The target was the loader and inhibitor of G40P protein: MDSTEIISQLIQRRKDLHPDDPAIQEIWNEMVEVLKDNEEKTISLFNSSSKEELYWLSEIFEDLSFEFQSKKLIDCLLELQEKSPDIDMEDDILYAKESMNNDQ

The starting binder was a nanobody: EVQLVESGGGLVQPGRSLTLSCAASGFTGIPKVMGWYRQAPGKQRELVALILADKPYYADSVKGRFTISRDNAKNSIYLQMNSLRPEDTALYYCAKIILRGSYYGNDEYNYWGQGTQVTVSS

Backbone model:
């Protein structure tokens, strides 16, 4: 399966879990592992994601920002928020920005 | 600018009902995860109920007795508490919950209200 299909399956597993389920952490780890080695594919995936997919993907924005240390990723996230102001990801984008600030 | 304001607490007899309300303001969009926590004297704050998207989740101790609901037009959540027991006595907090990613460790960053007291006593 390619990264897009893997991420889509992980989102479906994530959205069905109880908020306290420890498996959420495992799903987040898997998403990050799939995406962390290819920034261009990650940005492309985010730009082609539906609002519903972004709603769940926002949970790993901080981790990916830590991995990539990339202004290009941050610019992508800010544009996504402007296009979809109704998605609750403002704090996740703030944390993604702060993870670059903490990269001493 | 972000505010969560609880109301509806009070003193009630065992077996009676209360409805708690939480009005949220200052958030961008409809909050992803909101819920109710409670803290009894000398105990840790514990989860009571969450609403994730529109799907409710409950602690085992309240399942079947409590119902969480959301009114997106009013940016509010509610907790209908039926069949109240003395062990439900606590300060009840409204929260918006942000679940953060894995490489910093799983950490919740919550916005909290000031709480509303519920006391169940004869």
């Amino acid at each position: 399966m390619d990264s897009t299909e893997i991420i889509s399956q992980l989102i479906q597993r994530r959205k069905d879990l109880h908020p306290d389920d420890p498996a959420i952490q495992e799903i987040w780890n898997e998403m990050v592992e799939v995406l962390k080695d290819n920034e261009e594919k990650t940005i492309s995936l985010f730009n082609s994601s539906s609002k519903e997919e972004l709603y769940w993907l926002s949970e790993i924005f901080e981790d990916l920002s830590f991995e990539f240390q990339s202004k290009k990723l941050i610019d992508c996230l800010l544009e996504l928020q402007e296009k979809s102001p109704d998605i609750d990801m403002e704090d996740d984008i703030l944390y993604a920005k702060e993870s670059m600030n903490n990269d001493q | 600018e972000v505010q969560l304001v609880e109301s509806g607490g009070g003193l009630v007899q065992p077996g009676r009902s209360l409805t708690l309300s939480c009005a949220a303001s200052g958030f961008t969009g409809i909050p992803k995860v909101m819920g109710w926590y409670r803290q009894a004297p000398g105990k840790q704050r514990e989860l009571v109920a969450l609403i994730l998207a529109d799907k409710p989740y409950y602690a085992d101790s309240v399942k079947g007795r409590f119902t969480i609901s959301r009114d997106n037009a009013k940016n509010s959540i509610y907790l209908q508490m039926n069949s109240l027991r003395p062990e439900d006595t606590a300060l009840y907090y409204c929260a918006k919950i942000i679940l953060r990613g894995s490489y910093y460790g799983n950490d919740e960053y919550n916005y909290w209200g000031q709480g509303t007291q519920v006391t169940v006593s004869s």

Residues are numbered sequentially along each chain, not by an antibody scheme. Every structure and outcome here came from computational prediction, with nothing measured at the bench.

The site was an acidic surface of helices and loops, interspersed with aromatic side chains. In the binder's CDR1, Thr28 hydrogen-bonded to target Glu90, and Lys32 engaged target Tyr55, Ser58 and Asp88. Leu50, Leu52 and Tyr57 of CDR2 gathered around target Pro19. From CDR3, Lys96 formed salt bridges with target Asp88 and Asp91, Arg100 paired with target Glu62, and Leu99 rested on target Trp28.

## Trial 1: G29K

The G29K variant gave a predicted loss of affinity relative to the starting design. This CDR1 glycine had only grazed target Pro85 and Asp86, and with lysine the binder could not be placed reliably. A positive charge looks attractive near aspartate, but the long side chain may have fitted poorly against this loop.

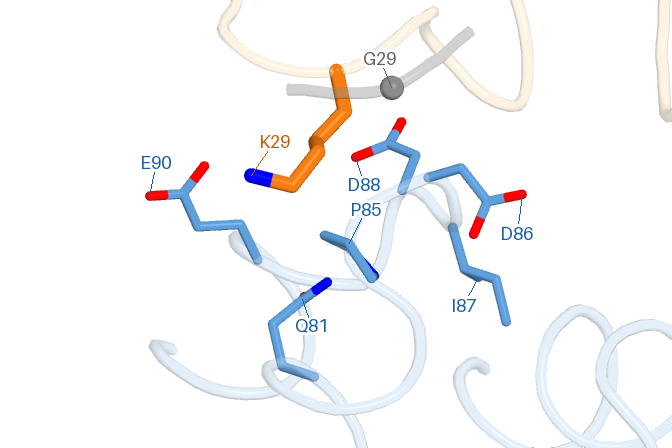
G29K near target Pro85, Asp86 and Asp88, with the old side chain in gray, the new one in orange and target residues in blue. These views use one predicted model apiece and draw its polar contacts as dashes; some don't hold up in repeat predictions, and the text doesn't count them.

## Trial 2: L52Y

From what the model said, L52Y likely had no effect on binding, and it was not kept. Tyrosine preserved the CDR2 leucine's packing against target Pro19 and Trp56 and added a hydrogen bond to target Arg14. There was apparently room for a ring, though the extra contact brought no net benefit.

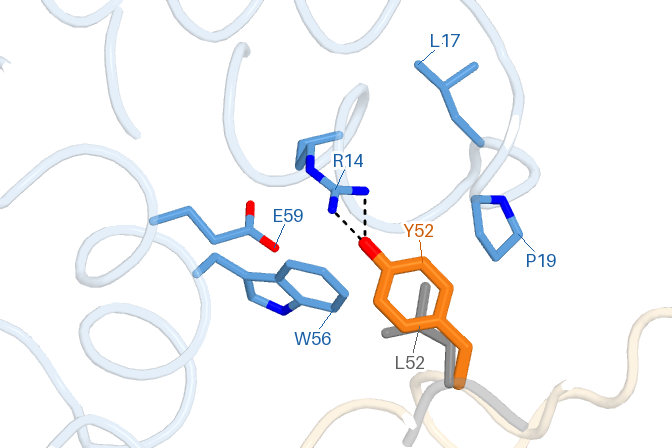
L52Y with target Arg14, Pro19 and Trp56.

## Trial 3: K32Y

When K32Y was assessed, the binder underperformed the running best in predicted binding. Binder Lys32 had lain against target Tyr55 and Asp88, hydrogen-bonding to both and to Ser58. Tyrosine left the binding arrangement uncertain, which suggests that a rigid, neutral ring was a poor substitute for a flexible cation in these acidic surroundings.

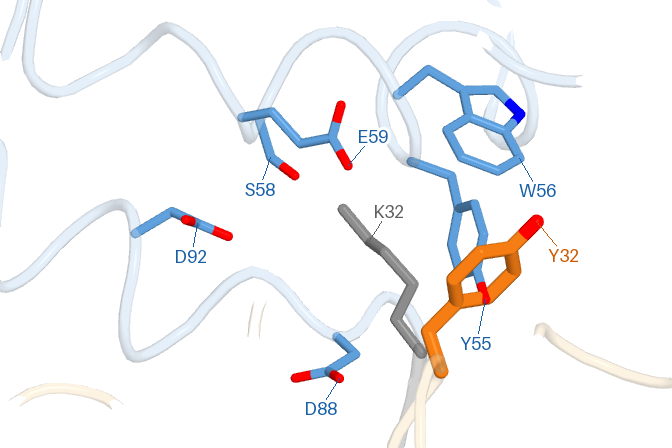
K32Y laid onto the earlier design's pose, with target Tyr55, Ser58, Asp88 and Asp92.

## Trial 4: I98F, Y103R, Y111L

The variant combining I98F, Y103R and Y111L was predicted to bind the target worse. In CDR3, Ile98 and Tyr111 had leaned on target Asp91, with the tyrosine also hydrogen-bonding to it, while Tyr103 had no consistent partner. No dependable pose emerged. Removing the Tyr111 hydroxyl may have hurt, but the three mutations could not be separated.

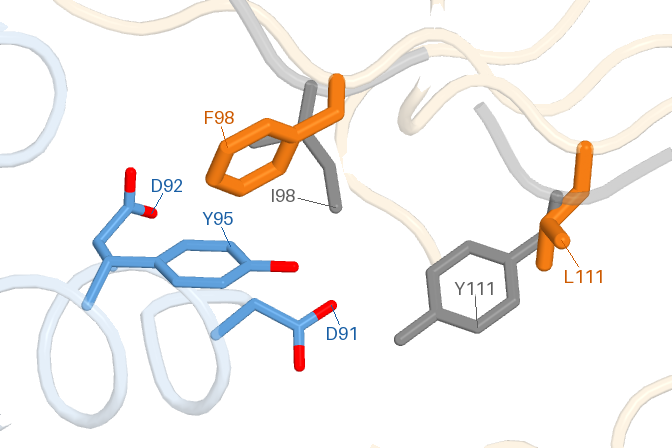
I98F and Y111L beside target Asp91, Asp92 and Tyr95.

## Trial 5: K32N, Y57L, L99W

With K32N, Y57L and L99W applied, contact with the target was expected to weaken greatly. The mutations replaced a contact residue in each binder loop: Lys32 with its polar network, Tyr57 along target Leu17 to Pro19, and Leu99 on target Trp28. The model found no convincing placement. Losing the lysine was a plausible contributor, given K32Y, though either other mutation could have mattered.

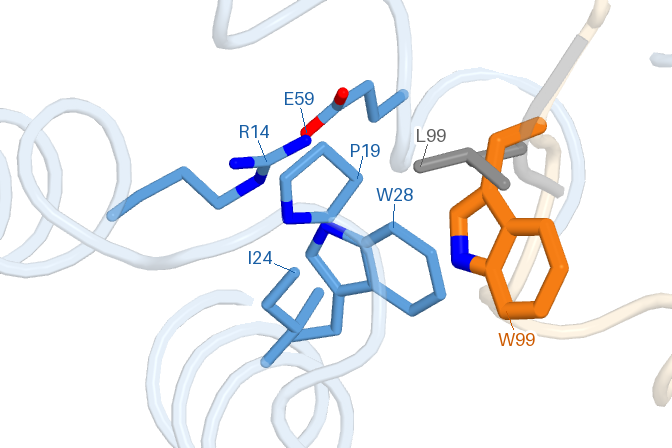
L99W laid onto the earlier design's pose, with target Pro19, Ile24, Trp28 and Glu59.

## Trial 6: Y104S

The computed effect of Y104S was neutral for binding. This CDR3 tyrosine had no persistent contact with the target, and serine merely brushed target Trp28. The ring seemed to contribute little in this pose, and the running best stayed unchanged.

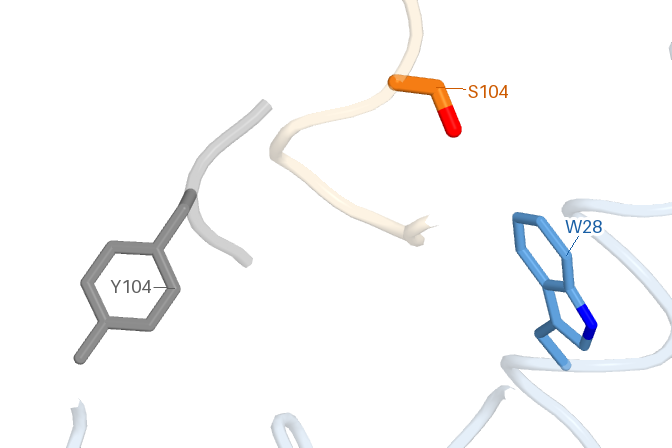
Y104S near target Trp28, with the old binder laid onto the new pose.

## Trial 7: N106F

The N106F variant came out level with the running best in predicted affinity and was set aside. Neither side chain engaged the target steadily from this CDR3 position. A backbone hydrogen bond between binder Gly101 and target Glu59 disappeared without evident cost.

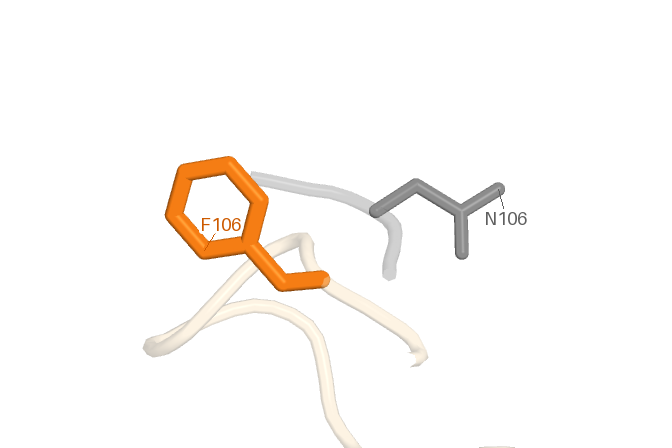
N106F with the old binder laid onto the new pose and no target residue close enough to draw.

## Trial 8: L52D

According to the model, L52D likely enhanced binding, and this variant became the running best. Leucine had touched target Pro19 and Trp56; aspartate retained Pro19 and hydrogen-bonded to target Tyr55. Meanwhile, binder Ile30 gained a backbone hydrogen bond with target Asp86, and binder Lys32 a salt bridge with target Asp92, as some CDR3 contacts fell away. An acid is a surprising fit for an acidic target, but its local hydrogen bond and the closer seating of CDR1 may explain the gain.

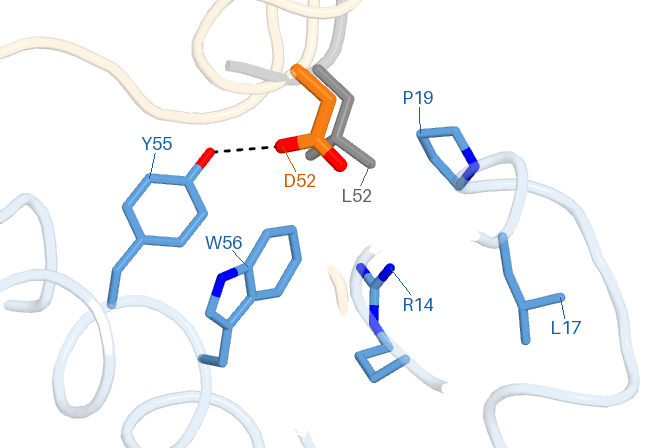
L52D with target Arg14, Pro19, Tyr55 and Trp56.

## Trial 9: I98H

On assessment of I98H, the binder outperformed the running best in predicted binding, and the mutation was carried forward. Isoleucine had only skimmed target Asp91 and Tyr95, whereas histidine hydrogen-bonded to target Asp92 and packed against Tyr95. A polar ring plausibly suited these acidic and aromatic neighbours.

The pose also shifted. Binder Leu99 reached target Pro19, and binder Arg100 gained packing with target Trp28 and a salt bridge with Asp63. Binder Val33 and Leu50 left Pro19, so the benefit may have reflected the whole rearrangement.

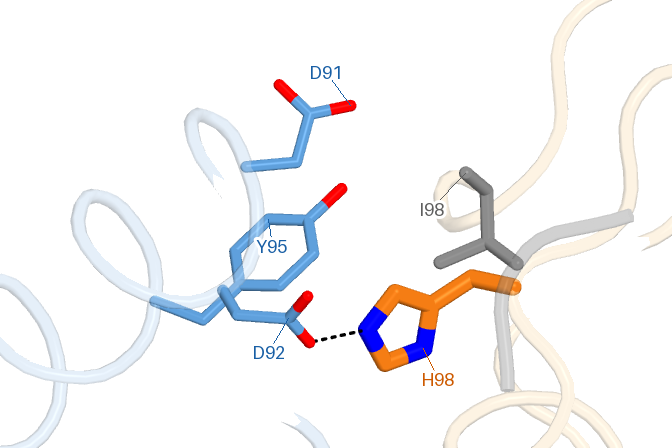
I98H beside target Asp91, Asp92 and Tyr95.

## Trial 10: L99R

The L99R variant was predicted to bind the target far worse. Leucine had covered target Pro19, while arginine lay against target Glu59. Binder Asp52 also lost Pro19, and binder Tyr103 and Tyr111 lost their packing with target Trp28 and Asp91, respectively. Although binder Tyr57 gained Pro19, the scattered losses probably outweighed it.

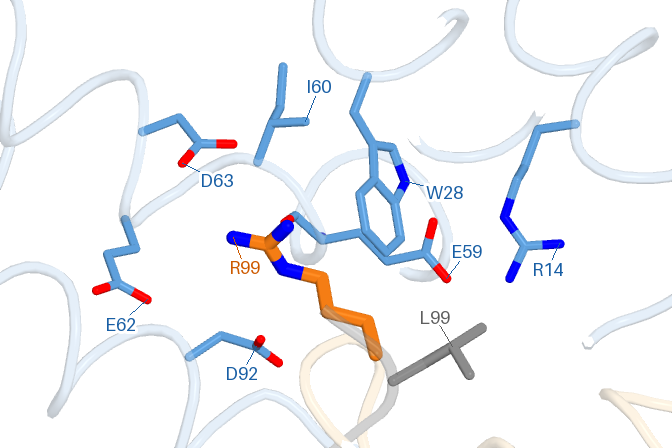
L99R among target Arg14, Trp28, Glu59 and Glu62.

## Trial 11: Y109R

When Y109R was applied, contact with the target was expected to strengthen, and the variant became the running best. The CDR3 tyrosine had scarcely reached target Tyr95. Arginine packed against that ring and formed a salt bridge with target Glu62, its length and charge apparently serving both neighbours. Binder Leu50 also regained target Pro19, while binder Tyr111 lost its packing with target Asp91.

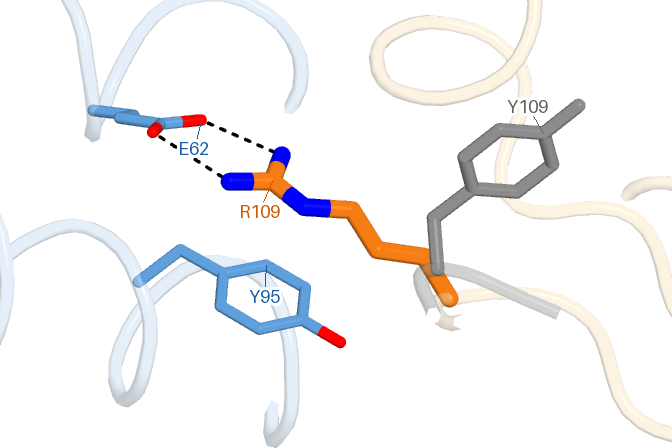
Y109R with target Glu62 and Tyr95.

## Trial 12: G29Q

The modelled effect of G29Q was unfavorable for binding. Where glycine had made glancing contact, glutamine settled against target Asp86, Ile87 and Asp88, and binder Lys96 gained a salt bridge with target Asp91. These contacts did not explain the loss, though together with G29K it suggested that long side chains were unwelcome here.

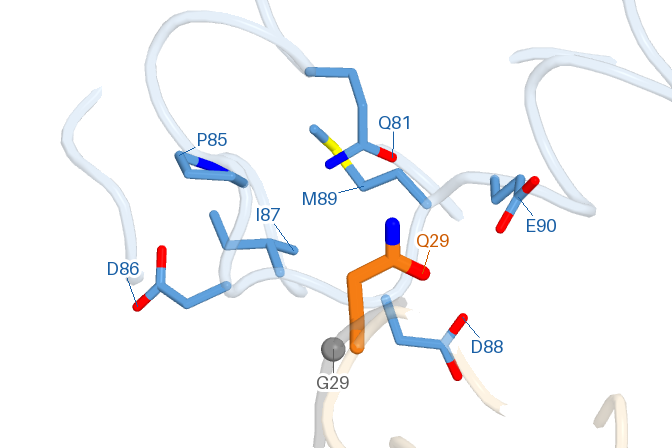
G29Q beside target Asp86, Ile87 and Asp88.

## Trial 13: I30L

The I30L variant showed a drop in predicted affinity. Binder Ile30 had shared a backbone hydrogen bond with target Asp86, but leucine only brushed that residue and Asp88. Binder Ala53 also came off target Tyr55. Moving the side chain's branch point may have altered how the CDR1 backbone sat.

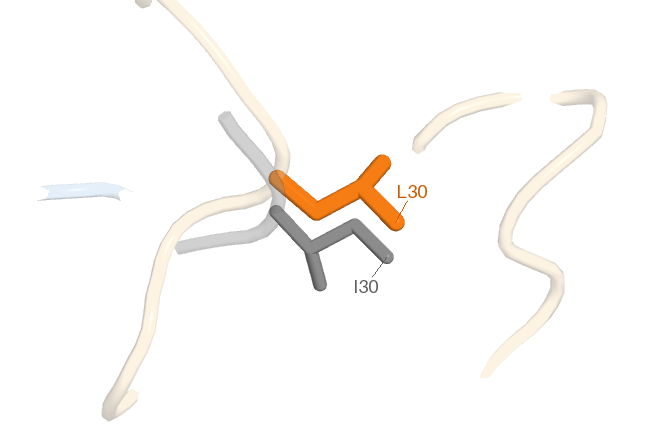
I30L, with no target residue close enough to draw.

## Trial 14: S102Y

The model indicated that S102Y likely enhanced binding, and it joined the running best. Serine had no regular partner, whereas tyrosine reached from CDR3 to target Asp20, packing against it and forming a hydrogen bond. Its extra reach probably helped. CDR2 also rearranged: Lys55 settled along target Asp16 to His18, Asp52 lost a salt bridge with target Arg14, and Ala53 left target Tyr55 and Trp56.

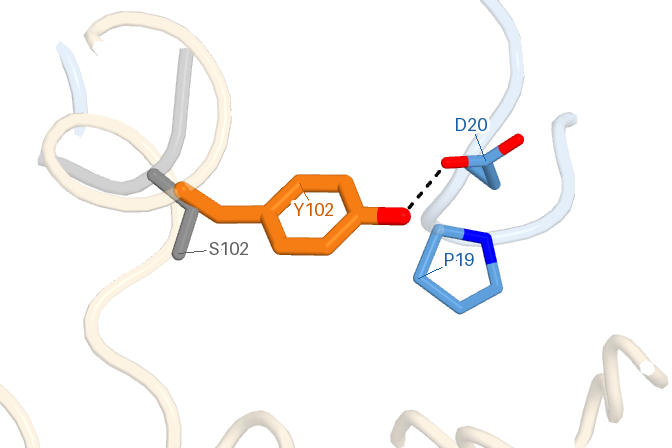
S102Y beside target Pro19 and Asp20.

## Trial 15: L99R

With L99R assessed on this newer background, the binder fell far below the running best in predicted binding. Leucine had packed against target Pro19 and Trp28. Arginine instead formed a salt bridge with target Glu59 and a hydrogen bond to the backbone of target Tyr55, while binder Tyr102 lost its hydrogen bond to target Asp20. The new polar contacts apparently failed to repay what was lost in this setting.

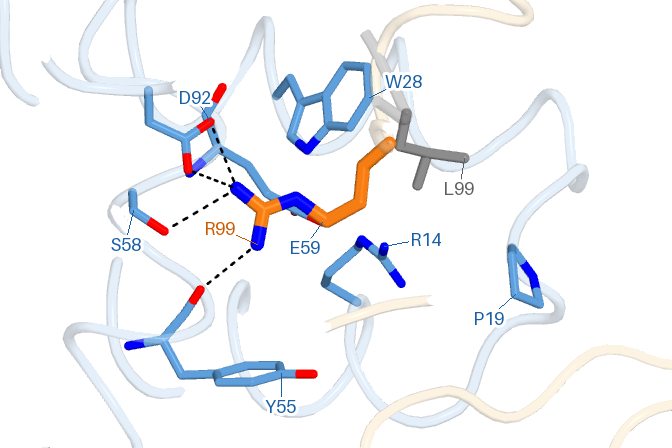
L99R with target Pro19, Trp28, Tyr55 and Glu59.

## Trial 16: G29S, L99R, N110F

The variant carrying G29S, L99R and N110F was predicted to bind the target better, and all three mutations were kept. Binder Ser29 packed against target Asp86 and Asp88, which glycine had only grazed. Binder Arg99 exchanged leucine's contacts for packing with target Tyr55, Trp56 and Glu59, hydrogen-bonding to Tyr55 and pairing with Glu59, despite the like charge of target Arg14 nearby. Binder position 110 had no steady contact before or after. Binder Arg100 gained a salt bridge with target Glu62, and binder Tyr102 reached target Pro19.

Since L99R alone had fared badly on the same background, the reversal depended on G29S, N110F or both. They may have let the arginine seat differently, but the contacts did not establish how.

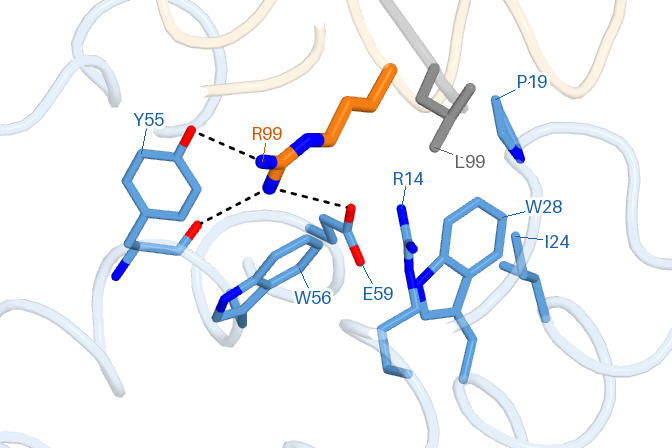
L99R among target Arg14, Tyr55, Trp56 and Glu59.

## Trial 17: Y104R

With Y104R applied, binding was expected to persist about unchanged, and the running best kept its tyrosine. Arginine preserved the hydrogen bond to target Gln25 but gave up packing with Gln25 and Trp28, and binder Tyr103 lost its bond to the Gln25 backbone. As with Y104S, the ring appeared dispensable.

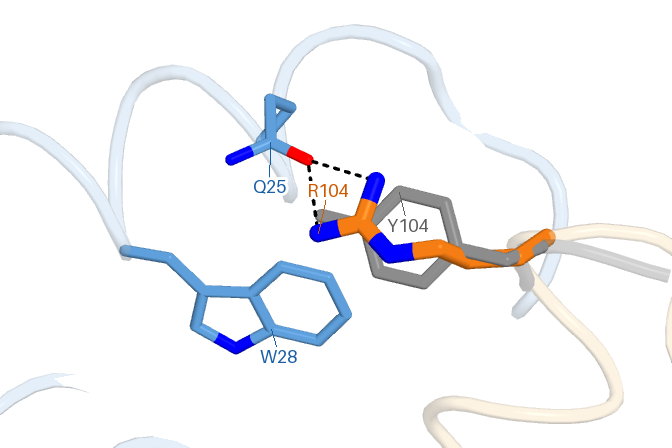
Y104R beside target Gln25 and Trp28.

## Trial 18: R109Y

The computed effect of R109Y was strongly unfavorable for binding. Tyrosine still lay against target Tyr95, but the salt bridge to target Glu62 vanished, along with binder Arg100's packing on that glutamate. Taken with Y109R, this reversal pointed to the charge pair as arginine's main contribution.

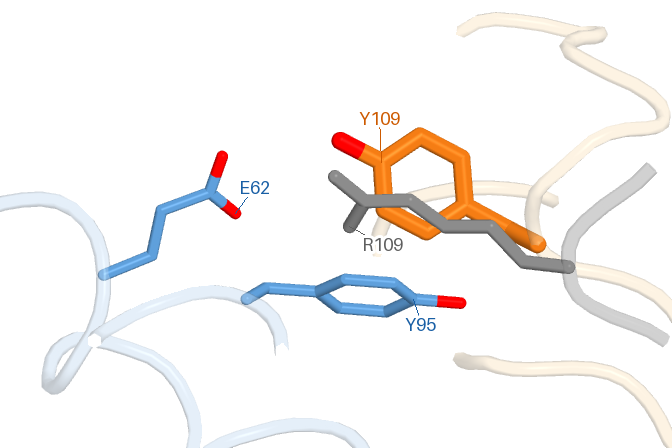
R109Y with target Glu62 and Tyr95.

## What the predictions favored

The overall best design came from trial 16 and carried G29S, L52D, I98H, L99R, S102Y, Y109R and N110F: EVQLVESGGGLVQPGRSLTLSCAASGFTSIPKVMGWYRQAPGKQRELVALIDADKPYYADSVKGRFTISRDNAKNSIYLQMNSLRPEDTALYYCAKIHRRGYYYGNDERFYWGQGTQVTVSS

It was predicted to bind far better than the starting nanobody, and its interface was modelled with confidence.

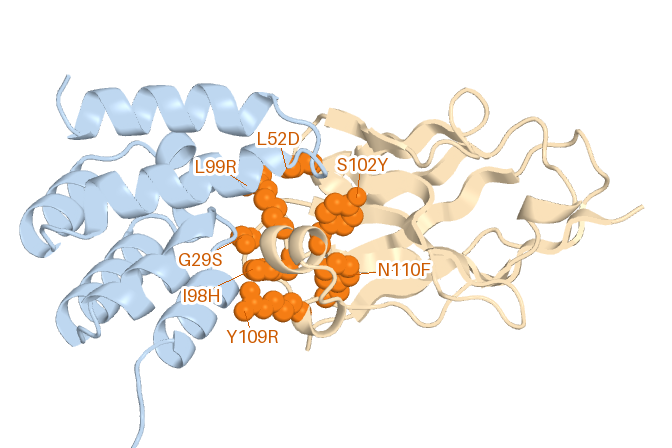
The whole final complex, with the target in pale blue, the binder in pale orange and side chains that differ from the start as orange spheres.

The predictions favored well-placed positive side chains facing the target's acids. Binder Arg109 at target Glu62 had the clearest support, followed by binder Lys32 at target Asp88 and Asp92. Binder Lys96 and Arg100 made further salt bridges but were never varied. Polar rings that could both pack and hydrogen-bond also did well: binder His98 at target Asp92 and Tyr95, and binder Tyr102 at target Pro19 and Asp20. Binder Leu50 and Tyr57 covered Pro19, and binder Tyr103 lay along target Ile24, Gln25 and Trp28, though none was tested alone. Aspartate was favored at binder position 52 when introduced, although its direct contacts did not last.

The predictions argued against long side chains at binder position 29, leucine in place of Ile30, and giving up Lys32 or Arg109, while the mutations tried at 104 and 106 made little difference. Positive charge alone was no guarantee on this acidic surface: arginine at binder position 99 was strongly disfavored by itself and appeared in an improved design only alongside Ser29 and Phe110.